A minibinder against autophagy-related protein 8

The starting design was a 65-residue helical minibinder that rested two helices and the acidic loop between them on its target, autophagy-related protein 8. All structures and binding outcomes here were predicted by computation, and none came from an assay.

Target: MRSKFKDEHPFEKRRAEAERIRKKYDDRVPVICEKVEKSDIPVIDKKKYLVPADLTVGQFVYVIRKRIKLSSERAIFIFVDDVLPPTAALMSSIYEEHKDEDGFLYVTYSGENTFGDLEQYRLE

Starting design: MDELFDFFTSYLPDDDDGPGNPFEVMFLLKKLSDEGIEELEEYIKEGKSPKEVFALLDEILKRQQ

Computed backbone of the complex, before any changes:
Amino acid sequence: MRSKFKDEHPFEKRRAEAERIRKKYDDRVPVICEKVEKSDIPVIDKKKYLVPADLTVGQFVYVIRKRIKLSSERAIFIFVDDVLPPTAALMSSIYEEHKDEDGFLYVTYSGENTFGDLEQYRLE
Amino acid sequence: MDELFDFFTSYLPDDDDGPGNPFEVMFLLKKLSDEGIEELEEYIKEGKSPKEVFALLDEILKRQQ
């Protein structure tokens, strides 16, 4: 899925911004969080976040749920490079493994777990 | 915990690097002991002002250092 953030901002501007954040905050990771276009889940009102490096993926998901005001009955799925990351993994570990060339970590969320070849699954 | 998260995210500025960033609020709440969480929840239940709740938070965090 193509990122709207990448469409709206040239590579050099994105790289400069991520570098500025990383230099200013060495215990935070810059994250771009966007909705999968065809999902009927609420759109998050802000895409760019500074995320504490020691938060887990599960804690990240909790915050996203609260931000979009998703009811407790609705499922949410977080994808990095089209893969569901482990909930116990640290955001810093995900960042170092999956960060983009521009220095941002790109995360997408969906109310469906049918993201291409991702239908077999660990959980909902 | 949910009450505290909602309280702090509603009363803090929503800046990238400010304390109202929802991820910063989550990080803050991770630092609190179970007792600290109960103290703050009780203040909110008692109808204490946001100022009073924030002052208690600061006091609790200093005690835990």

The binder's second helix set Phe23 among the target's Tyr49, Val51, Leu55, Phe60, Val63 and Ile64, with binder residues Pro22, Met26, Phe27 and Lys30 alongside. Its first helix lay against target Tyr62, Val63 and Lys66, while its loop aspartates paired with target Lys24, Lys46, Lys48 and Arg67.

1. The first step changed binder Asp16 to Glu, Phe23 to Asn and Met26 to Ile. Against the starting design, the variant lost on predicted affinity and was dropped. It had no reliable pose. A small polar amide would fill Phe23's hydrophobic pocket poorly, making that edit the likeliest cause, though it was not tested alone.

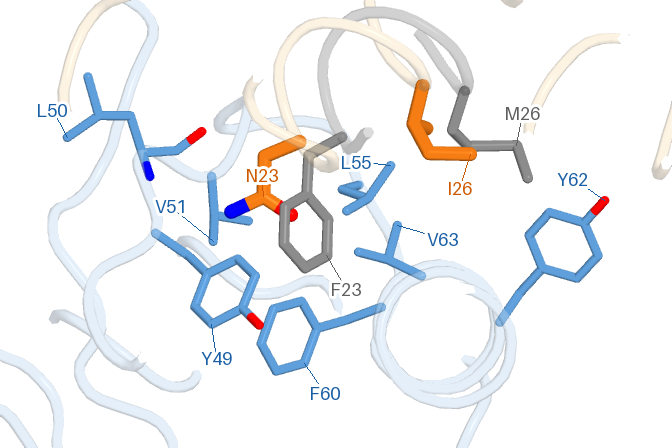
Phe23 to Asn and Met26 to Ile near target Tyr49, Leu55 and Val63, with old side chains gray, new ones orange and target residues blue. Here and below, any dashes link polar atoms that lie close in one sampled model; the text goes by what most predictions agree on, which may be fewer bonds.

2. Next came Phe5 to Tyr, Asp17 to Glu and Phe27 to Tyr. The variant was predicted to bind tighter than the start and became the best design so far. Binder Glu17 kept the bonds to target Lys24 and Tyr25 and added a salt bridge to Arg20, plausibly through its longer reach, despite approaching the target's own Glu17. Binder Tyr27 added target Leu55 to its packing, while Tyr5 lost touch with target Val63.

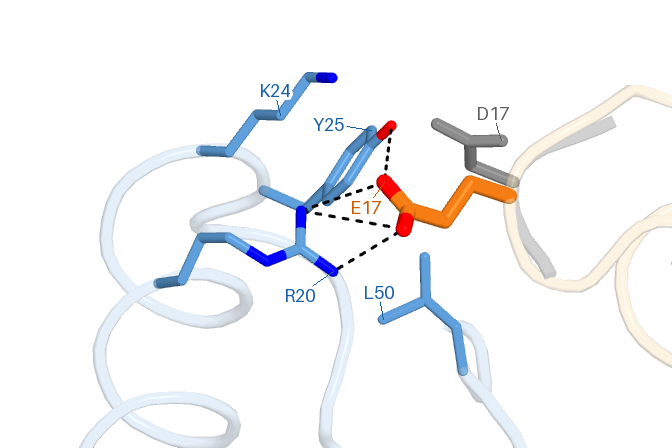
Asp17 to Glu beside target Arg20, Lys24 and Tyr25.

3. Leu4 to Val, Asp16 to Glu and Met26 to Ala together strengthened the modelled association and were carried forward. Binder position 4 had no steady contact either way. Glu16 moved its salt bridge from target Lys46 to Lys48, and binder Tyr27 gained a hydrogen bond to target Asp54. Ala26 merely grazed target Val63, giving up methionine's broad packing, so the contacts did not fully explain the gain.

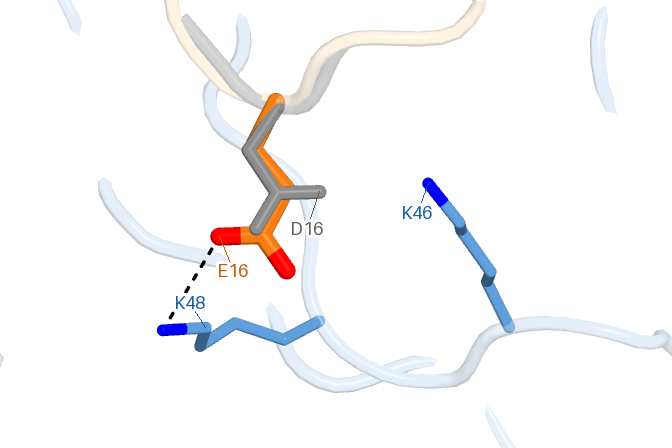
Asp16 to Glu beside target Lys46 and Lys48.

4. For Tyr5 to Phe, Glu24 to Met and Ile44 to Val, the computed verdict on binding was unfavorable, and the step 3 design stayed. Phe5 kept the same partners, and binder position 44, in the third helix, had none. Met24 lay against target Arg28 and Pro52 but could not replace glutamate's salt bridge to that arginine, which suggested that the charge mattered.

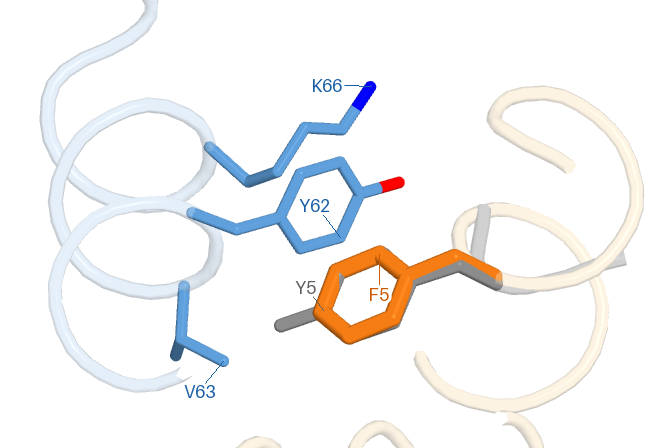
Tyr5 to Phe beside target Tyr62, Val63 and Lys66.

5. With Asp2 to Glu, Tyr5 to Arg and Phe23 to Trp, the variant lost heavily on predicted affinity to the best design so far. It could not be placed with confidence. Tryptophan may have been too large for the pocket, and arginine would have brought positive charge near target Lys66.

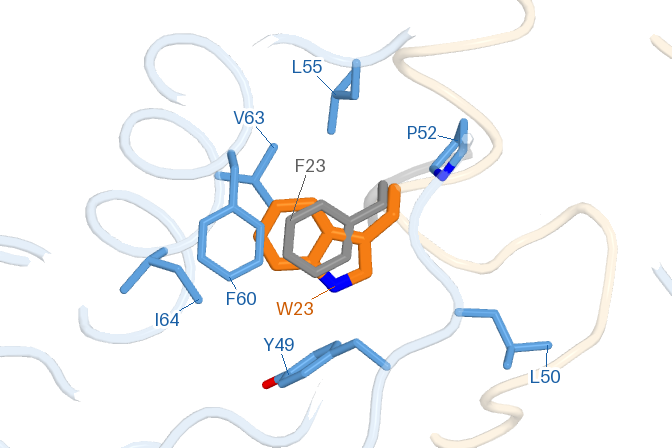
Phe23 to Trp among target Tyr49, Leu55, Phe60 and Ile64.

6. This step combined Pro22 to Met, Tyr27 to His and Lys30 to Tyr, all in the second helix. The variant was predicted to bind far more weakly. Met22 traded target Val63 for Lys66, His27 packed less broadly, and Tyr30 lacked lysine's hydrogen bond to the target's Asp54 backbone. Binder Asn21 also lost its bond to the backbone of target Leu50, so the helix may have shifted.

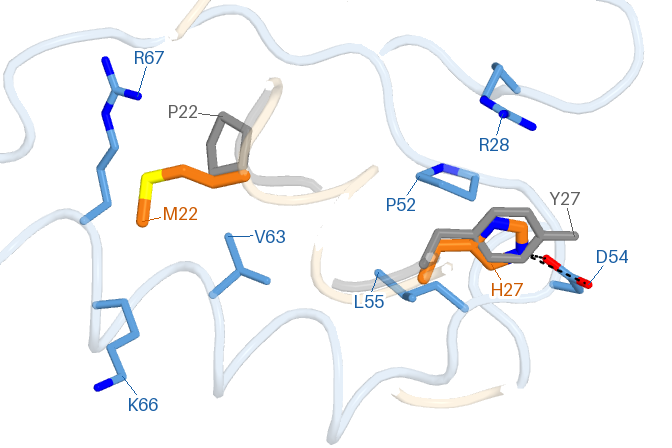
Tyr27 to His and Pro22 to Met near target Pro52, Asp54, Val63 and Arg67.

7. Glu17 to Val, Pro22 to Trp and Tyr27 to Arg greatly weakened the modelled association, leaving the step 3 design in place. No dependable pose emerged. Valine could not form the loop's salt bridges, tryptophan added bulk near target Val63, and arginine replaced a ring lying on target Pro52 and Leu55; any of these could have hurt.

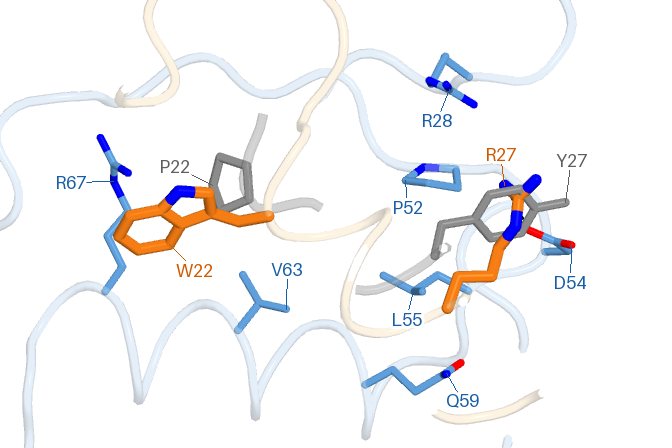
Tyr27 to Arg and Pro22 to Trp near target Pro52, Leu55, Val63 and Arg67.

8. For Asp6 to Gly, Lys30 to Phe and Lys45 to Arg, the predicted effect on binding was favorable, and this became the best design so far. Phe30 stayed against target Gln59 and added Tyr62, while binder position 45 made no steady contact. The binder gave up Asp6's salt bridge to target Lys66 and the hydrogen bonds from positions 27 and 30 to target Asp54. Aromatic packing may have outweighed these polar bonds, for which water competes.

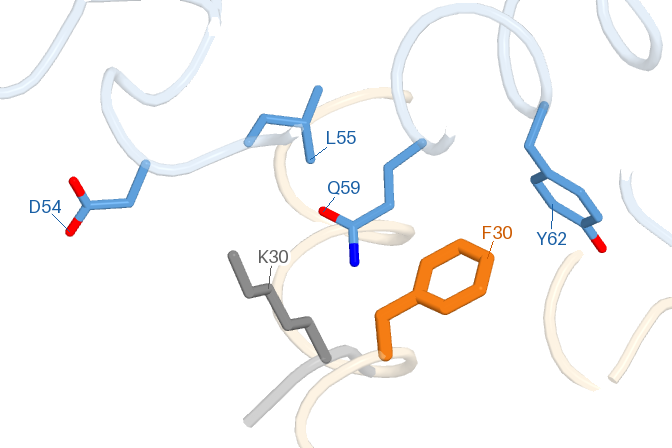
Lys30 to Phe beside target Asp54, Gln59 and Tyr62.

9. Changing Met1 to Gln, Glu16 to Thr and Glu17 to Lys left the variant far behind the step 8 design in predicted affinity. Its placement was uncertain. Met1 had touched target Tyr62, and Glu16 had paired with target Lys48. Beyond disturbing those contacts, the edits reversed a charge facing target Arg20 and Lys24, probably turning attraction into repulsion.

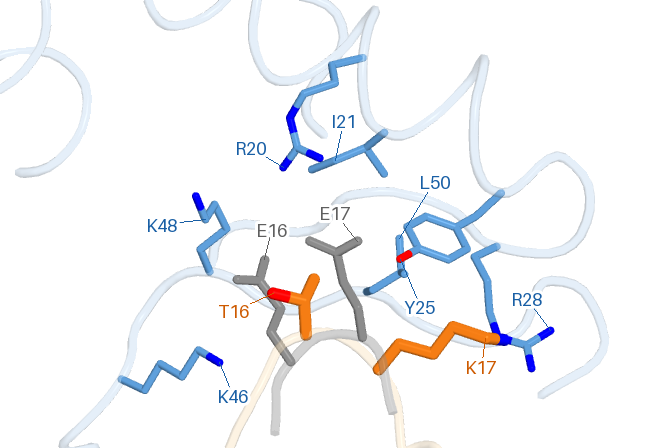
Glu17 to Lys and Glu16 to Thr near target Arg20, Tyr25 and Lys48.

10. With Glu17 to Asp, Tyr27 to Phe and Phe30 to Pro, binding was computed to be much weaker. There was no trustworthy pose to inspect. The first two edits restored starting residues that had been compatible with docking, so suspicion fell more on proline, which removed an aromatic ring and tends to disrupt a helix from within.

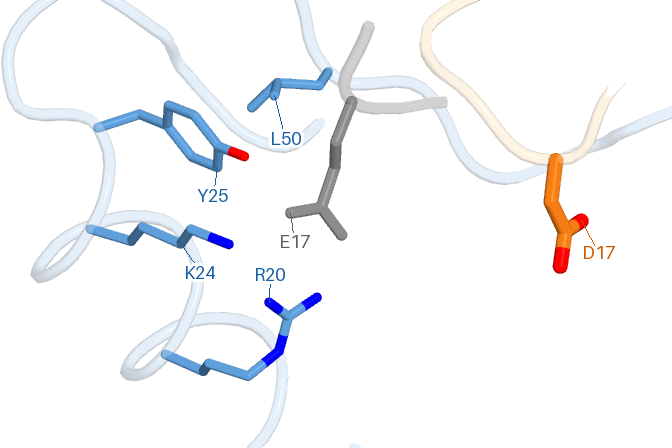
Glu17 to Asp near target Arg20, Lys24 and Tyr25, with the variant laid onto the earlier design's pose.

11. Glu16 to Tyr, Glu17 to Lys and Phe23 to Tyr sharply weakened the predicted association. The model settled on no clear arrangement. The loop had lost acids that faced basic target residues, and tyrosine would have carried a hydroxyl into a largely nonpolar pocket, but these likely costs could not be separated.

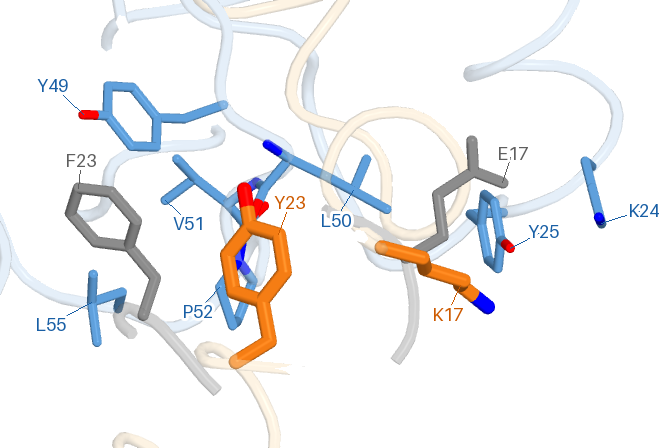
Phe23 to Tyr and Glu17 to Lys, superposed on the earlier design's pose, near target Lys24, Tyr25, Tyr49 and Leu55.

12. For Pro22 to Ile, Ala26 to Val and Phe30 to Ile, the computed verdict was strongly unfavorable. No convincing pose was found, although every replacement was hydrophobic. All three branch close to the backbone, a shape that suits helices poorly and may have unsettled the one carrying Phe23.

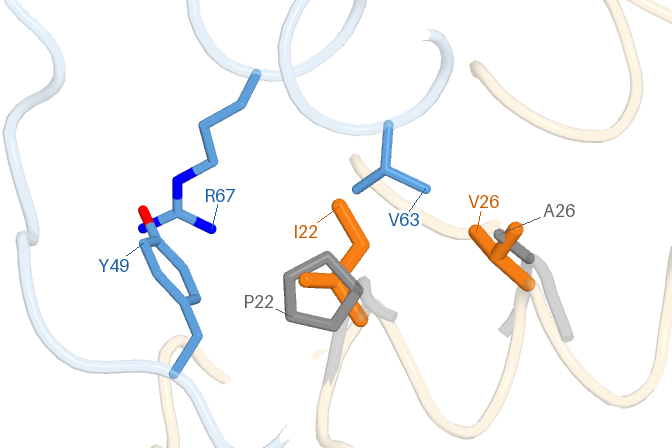
Pro22 to Ile and Ala26 to Val near target Tyr49, Val63 and Arg67.

13. The variant with Phe23 to Tyr, Tyr27 to Ile and Phe30 to Asp lost by a wide margin on predicted affinity. Its contacts could not be read reliably. The edits altered the whole aromatic face of the second helix, presumably spoiling its fit in the pocket and against target Pro52, Leu55 and Tyr62.

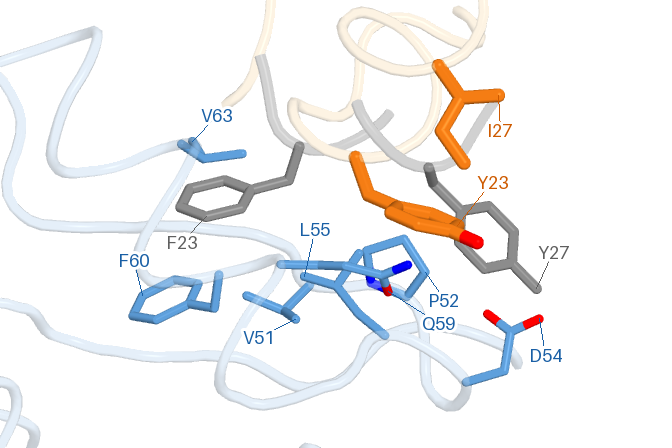
Phe23 to Tyr and Tyr27 to Ile near target Pro52, Leu55 and Phe60.

14. This step changed Glu17 to Phe, Pro22 to Leu and Phe30 to Tyr. The variant was expected to bind far more weakly than the best design so far, and its pose was unresolved. Phenylalanine could not balance the charges of target Arg20 and Lys24, and leucine lacked proline's rigidity near the start of the helix. Either could have contributed, and the added hydroxyl's effect was unknown.

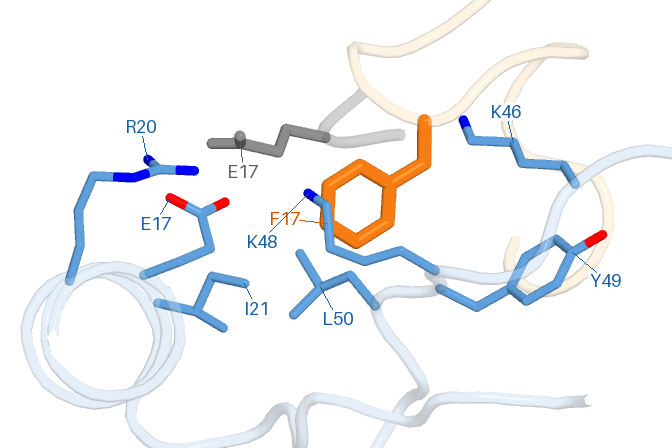
Binder Glu17 to Phe near target Arg20, Ile21 and Lys48, overlaid on the earlier design's pose.

15. Glu16 to Asp, Glu17 to Met and Ala26 to Leu greatly weakened the computed association. Asp16 only brushed target Lys46, Lys48 and Leu50, while Met17 lay on target Ile21 and Leu50, so both loop positions lost their salt bridges. Leu26 reached target Gln59, Tyr62 and Val63, but binder Phe30 came off that tyrosine. The new hydrophobic contacts apparently did not repay these losses.

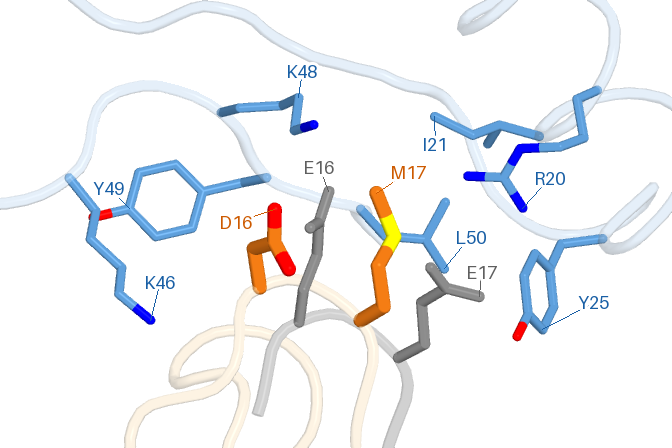
Glu17 to Met and Glu16 to Asp near target Ile21, Lys46, Lys48 and Leu50.

16. For Tyr5 to Phe, Glu17 to Ala and Tyr27 to Gln, the binding prediction was strongly unfavorable. Phe5 added target Val63, and Gln27 kept target Pro52 and Leu55 while hydrogen bonding to Asp54. Ala17 still touched target Tyr25 but lost the hydrogen bond to it and the salt bridges to Arg20 and Lys24. That seemed the likeliest cause, though losing the ring at binder position 27 may also have counted.

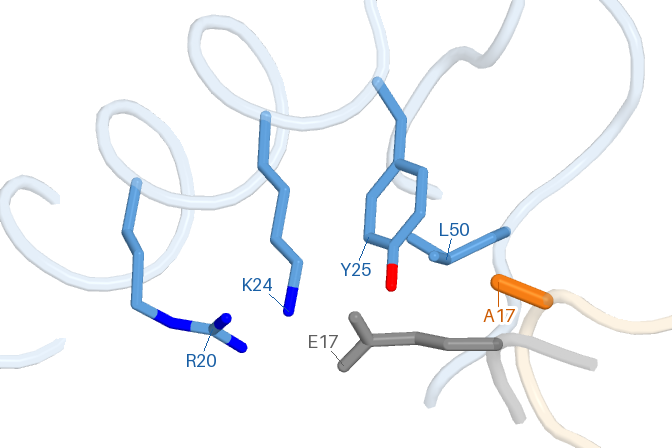
Glu17 to Ala beside target Arg20, Lys24 and Tyr25.

The best design overall came from step 8. It carried the edits of steps 2, 3 and 8, had a confidently modelled interface and was predicted to bind far better than the start.

Final design: MDEVYGFFTSYLPDDEEGPGNPFEVAYLLFKLSDEGIEELEEYIREGKSPKEVFALLDEILKRQQ

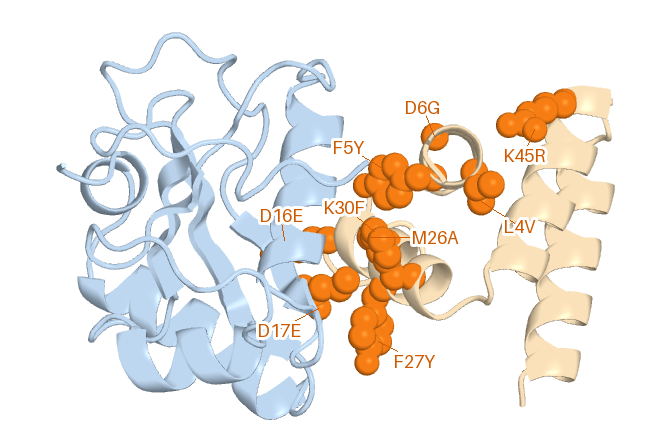
The final complex, with the target pale blue, the binder pale orange and side chains that differ from the start as orange spheres.

Since edits always came in threes, preferences at single positions remained inferences. The predictions favored a hydrophobic anchor beside an acidic loop. The anchor was binder Phe23, in the pocket lined by target Tyr49, Leu55 and Phe60. Along its helix the best design had Pro22, a small Ala26, Tyr27 over target Pro52 and Leu55, and Phe30 against target Gln59 and Tyr62.

In the loop, the predictions favored glutamate at binder position 17, reaching target Arg20, Lys24 and Tyr25. Binder acids at 14, 16 and 24 met target Arg67, Lys48 and Arg28 respectively. Binder Asn21 held the target's Leu50 backbone, while binder Asp2 and Tyr5 engaged target Tyr62 and Lys66. The modelled results argued against neutralizing or reversing the acids at binder positions 16, 17 and 24, replacing Pro22 or Phe23, even with another aromatic, and stripping the rings from positions 27 and 30.